The surface this binder covers is a patch of helices and loops where a tryptophan and a leucine lie among charged and polar side chains. It belongs to a bacterial bifunctional 4-hydroxy-2-oxoglutarate aldolase/2-dehydro-3-deoxy-phosphogluconate aldolase. Every structure and every effect on binding described here is computed, not measured.

Target sequence: MTKPEVRARVGEIGIIPAIRVASALDARFAAETLHQAGIPIAEITLTIPGAIELIGELVREFPDMVVGAGTVLDADHAQRCIDAGAMFLTSTGLDLGVVEVAVKSGILVLPGALTPTEIITAWKAGADLVKVFPCSQLGGEHYIRAMKVALPQINLVAAGGVRQHTLAHYIHAGASAVGVGKDLLPNEAIHKRNVTWLQELAHRFVALVRHAREGGESVVTFK

Starting minibinder: DKEEKEELKKERRAYLDELVEDGEMDEEKADKIEKKINKKIDESDDSVDYLASRMEMLVVDALKD

The binder has 65 residues, so all higher residue numbers belong to the target. Its helix 3 runs across target W197, L201 and Q164, while helix 1 meets R163 and H165. Each trial alters the best design so far, called the reference, and is compared with it.

Trial 1 is R12F+Y50K+L63Y. Binder R12 sits near the like-charged R163, Y50 rests on W197, and L63 touches H165. The variant comes out far behind in the prediction. It has no reliable placement on the target, and no single substitution can be blamed.

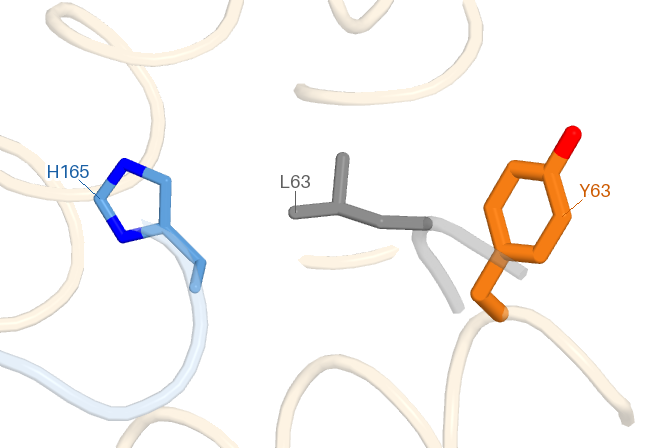
L63Y beside target H165, overlaid on the reference pose, with the old side chain gray, the new one orange and target residues blue. Throughout, dashed lines are the polar contacts of just the one model drawn; only those that persist from model to model count as bonds in the text.

Trial 2, D22H, replaces a helix 1 aspartate with no consistent target partner. It comes out behind. The histidine finds no partner either. Elsewhere, E56 gains contacts while Y15 leaves R163 and L63 leaves H165, shifts that do not clearly explain the result.

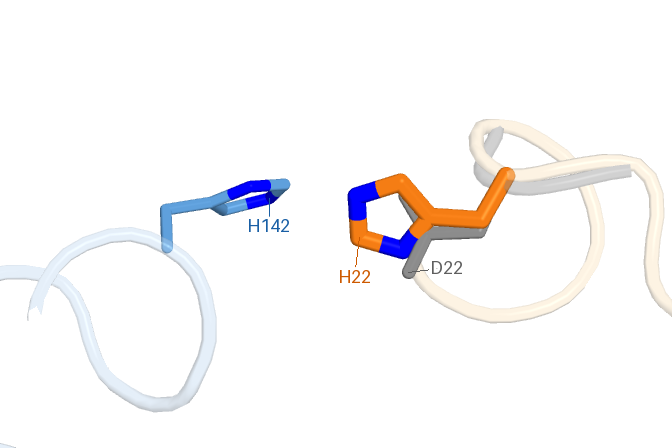
D22H and target H142, with the old binder laid onto the new pose.

Trial 3, Y15I, changes a helix 1 tyrosine that lies against R163 and H165 and hydrogen-bonds to the latter. The prediction puts it ahead, and it becomes the reference. Isoleucine touches only H165, and binder L19, D49 and L63 lose some packing, but E56 now nestles against Q164 and bonds to its backbone. The smaller side chain may let helix 3 settle better.

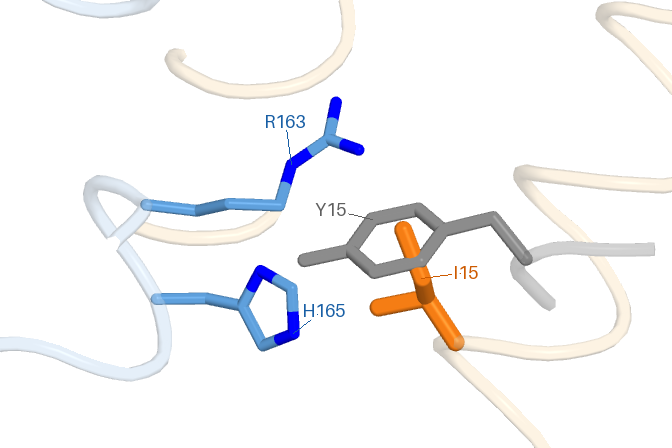
Y15I with target R163 and H165.

Trial 4, Y50V, replaces the helix 3 ring resting on W197. This variant falls far behind, with no dependable pose. Valine is probably too short to cover the tryptophan, and it is also a poor helix former.

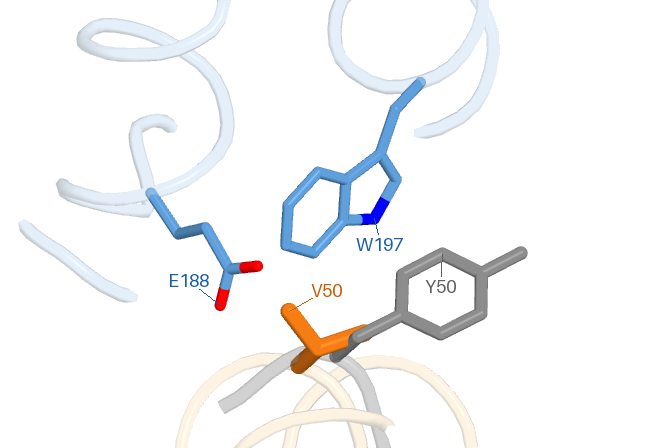
Y50V with target E188 and W197.

In trial 5, M57F replaces a helix 3 methionine that lies across E200, L201 and R204 and has a backbone hydrogen bond with R204. It comes out behind. Phenylalanine keeps those neighbors and adds Q164, but E56 loses its bond to the Q164 backbone. The rigid ring may crowd that polar contact.

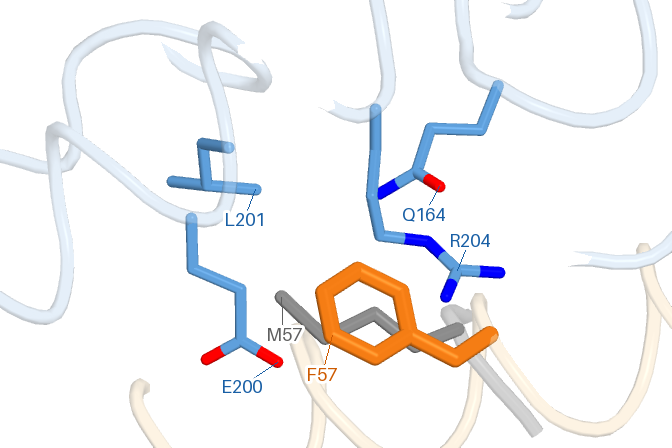
M57F among target Q164, E200, L201 and R204.

Trial 6, Y50V+R54F+D61Y, changes the tyrosine on W197 and the residues salt-bridged to E200 and R204, respectively. The prediction leaves it far behind and cannot place it reliably. Y50V alone does the same, so the cost of removing the bridges is unknown.

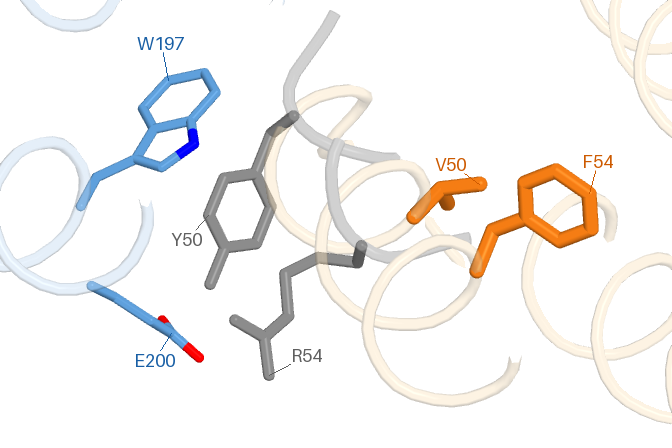
Y50V+R54F overlaid on the reference pose, beside target W197 and E200.

Trial 7 is E11S+S53Y+E56Q. Binder E11 pairs with R163, S53 touches and hydrogen-bonds to W197, and E56 bonds to the backbone of Q164 and H165. The combination lands far behind, its pose uncertain. Lost charges or the tyrosine's bulk could be responsible.

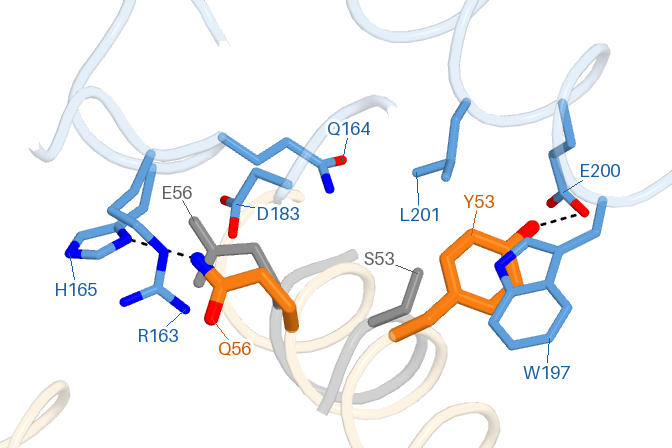
S53Y+E56Q with target residues including Q164, H165 and W197.

Trial 8, M57S, shortens the side chain spanning E200, L201 and R204. It comes out about level with the reference, which stays unchanged. Serine still touches R204 and hydrogen-bonds to both it and Q164, so polar contacts seem to compensate for the lost hydrophobic packing.

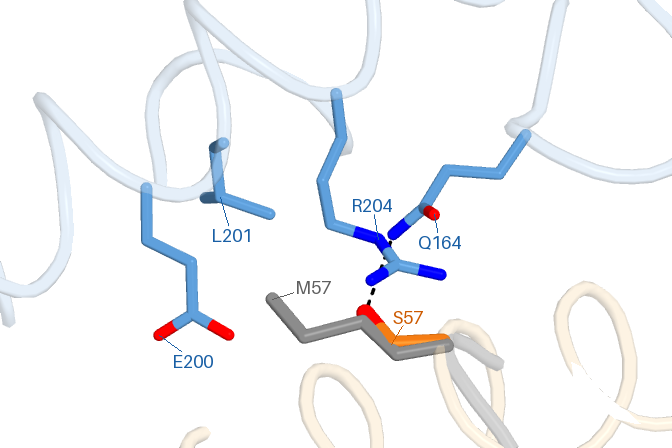
M57S among target Q164, E200, L201 and R204.

Trial 9, E11D+Y50R+M57F, alters the partner of R163, the ring on W197 and the methionine over L201. It finishes far behind in the prediction. D11 keeps the salt bridge and R50 lies on W197, but F57 reaches only R204. The lost packing on E200 and L201 may matter, as may arginine's poor imitation of an aromatic ring.

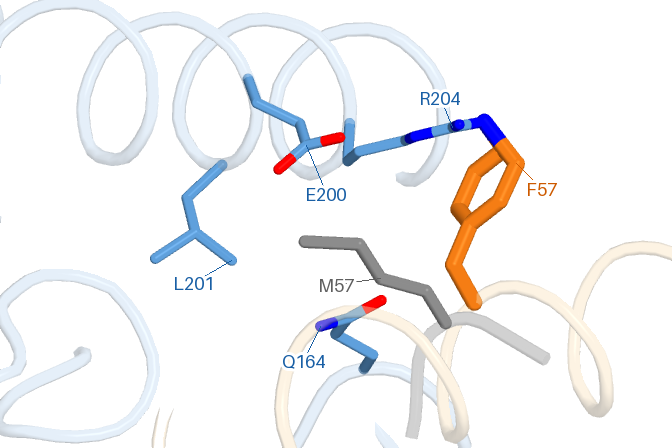
M57F within this combination, with target Q164, E200, L201 and R204.

Trial 10, S53I, replaces the helix 3 serine bonded to W197. The variant comes out far behind, and no convincing complex emerges. Isoleucine is larger and has no hydroxyl, which suggests that this spot needs a small side chain, a hydrogen bond, or both.

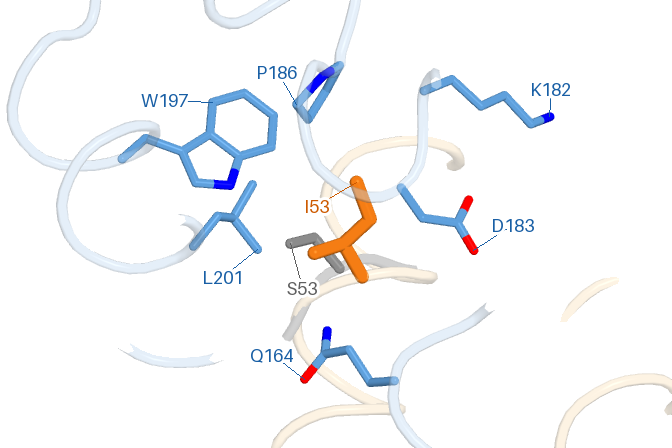
S53I with target residues including P186, W197 and L201.

Trial 11 combines I15L+Y50W+E56Q, at positions touching H165, W197 and the Q164–H165 backbone, respectively. The prediction places it far behind. L15 and W50 keep their partners. Q56 hydrogen-bonds to R163 and H165 but loses the backbone bonds, and the E11 salt bridge disappears. Glutamate may be the better acceptor for backbone amides, though E56Q is not tested alone.

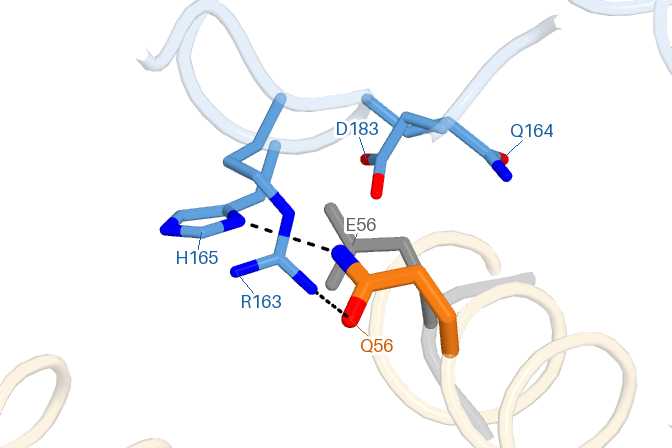
E56Q with target R163, Q164, H165 and D183.

Trial 12, D49E+S53T+M57F, lies wholly in helix 3, where D49 sits near the like-charged E188, S53 bonds to W197 and M57 spans E200, L201 and R204. It comes out ahead, and all three substitutions enter the reference. The longer E49, still near E188, lies against P186 and W197 and bonds to the backbone of N187 and E188. T53 keeps the hydrogen bond and adds contact with L201, while F57 reaches Q164 without costing E56 its backbone bond. Since M57F alone falls behind, the gain plausibly comes from the other substitutions or from the combination.

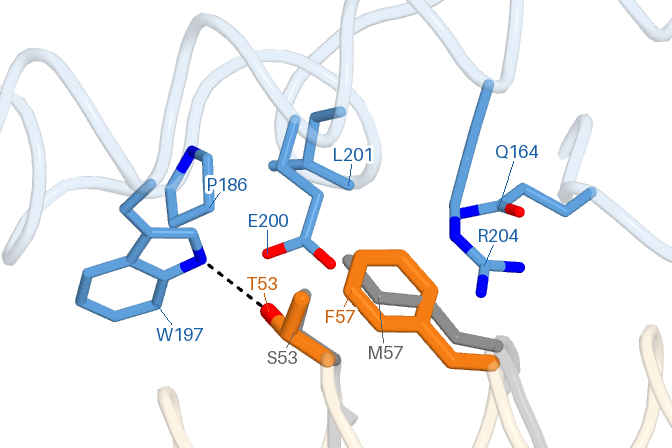
S53T+M57F with target residues including Q164, W197, L201 and R204.

Trial 13, E49Y, replaces the glutamate now bonded to the N187–E188 backbone. It drops far behind in the prediction, without a settled pose. A bulky phenol probably cannot reproduce the carboxylate's hydrogen bonds.

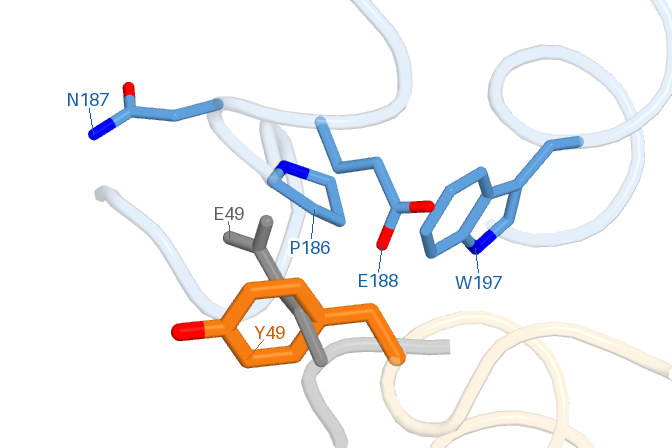
E49Y with target P186, N187, E188 and W197.

Trial 14, V60Q, changes the helix 3 valine tucked against Q164 and H165. The variant ends up far behind. The binder shifts, Q60 meets V219 instead, F57 leaves E200, and the salt bridges from E11 and D61 are lost. A longer, polar side chain apparently does not fit the valine's place.

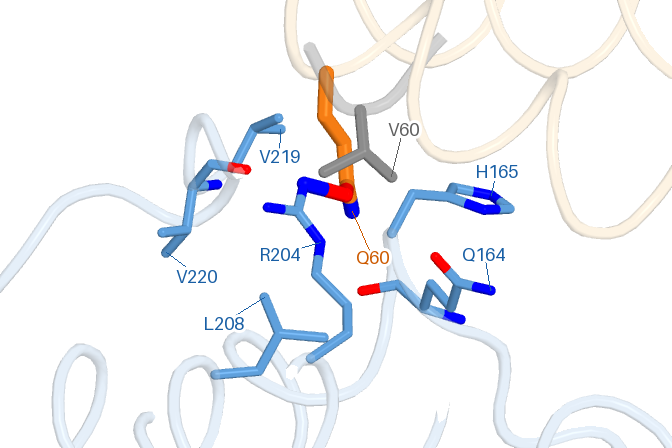
V60Q with target residues including Q164, H165 and V219.

Trial 15 is D22H+D26S+D65Q. Binder D22 now lies near the like-charged E141, while loop residues D26 and D65 have no lasting target contact. The prediction puts this set behind. H22 bonds to E141 and touches H169, but E56 loses its bond to the Q164 backbone. That loss, or the reduced negative charge, may outweigh the new contacts.

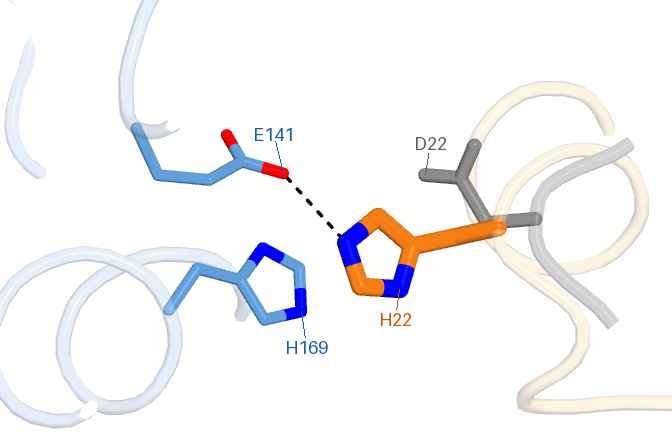
D22H with target E141 and H169.

Trial 16 is E18M+E24R+R54Q. Binder E18 in helix 1 grazes H165, loop residue E24 touches and bonds to H169, and R54 pairs with E200. It comes out far behind. The binder adopts a different pose, with M18 against A207, L208 and H211, R24 paired with E200, and Q54 disengaged. Moving the positive charge may help draw it into this arrangement.

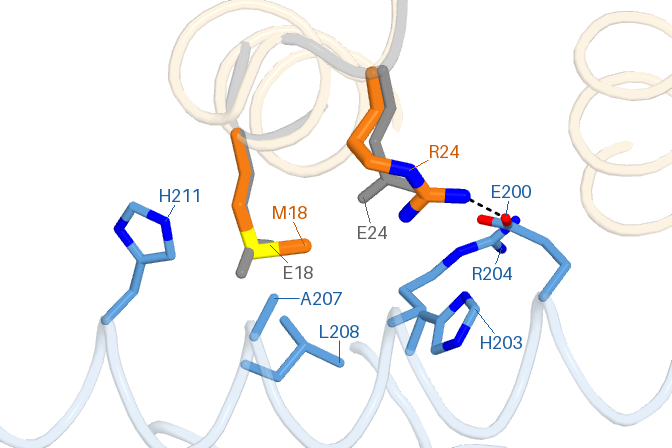
E18M+E24R near target E200, A207, L208 and H211, with the old binder laid onto the new pose.

Trial 17, E49L+F57D+V60K, changes the glutamate at the N187–E188 backbone, the ring over L201 and the valine against Q164 and H165. It falls far behind, and the prediction offers no trustworthy pose. Lost hydrogen bonds and charges placed at packed positions are both plausible causes.

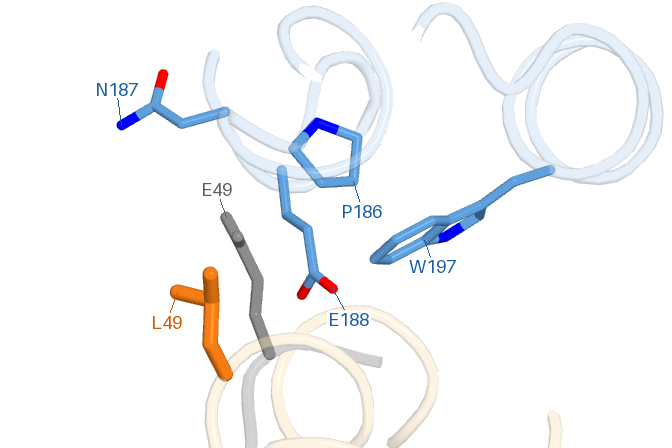
E49L overlaid on the reference pose, with target P186, N187, E188 and W197.

The best design overall is that of trial 12. It carries Y15I+D49E+S53T+M57F and comes out far ahead of the start, with a confidently predicted interface.

Final sequence: DKEEKEELKKERRAILDELVEDGEMDEEKADKIEKKINKKIDESDDSVEYLATRMEFLVVDALKD

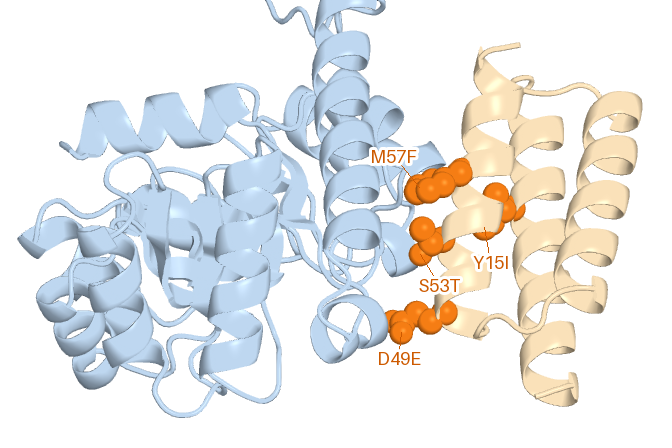
The final complex, with the target pale blue, the binder pale orange and side chains that differ from the start as orange spheres.

The predictions favor a binder whose helix 3 surrounds target W197 and holds the target's backbone with glutamates, E49 at N187–E188 and E56 at Q164–H165. They favor tyrosine at 50, a small hydroxyl-bearing residue at 53 and a compact nonpolar one at 60. Position 57 is more tolerant: serine matches methionine, and phenylalanine comes out ahead only alongside E49 and T53. In helix 1, isoleucine at 15 is preferred to tyrosine against H165. The best design also retains salt bridges from binder E11, R54 and D61 to target R163, E200 and R204, although none is tested alone.

For predicted binding, the things to avoid are valine at 50, bulky side chains at 49 or 53, long polar ones at 60, histidine at 22, and extra contacts that come at the expense of E56's backbone hydrogen bonds.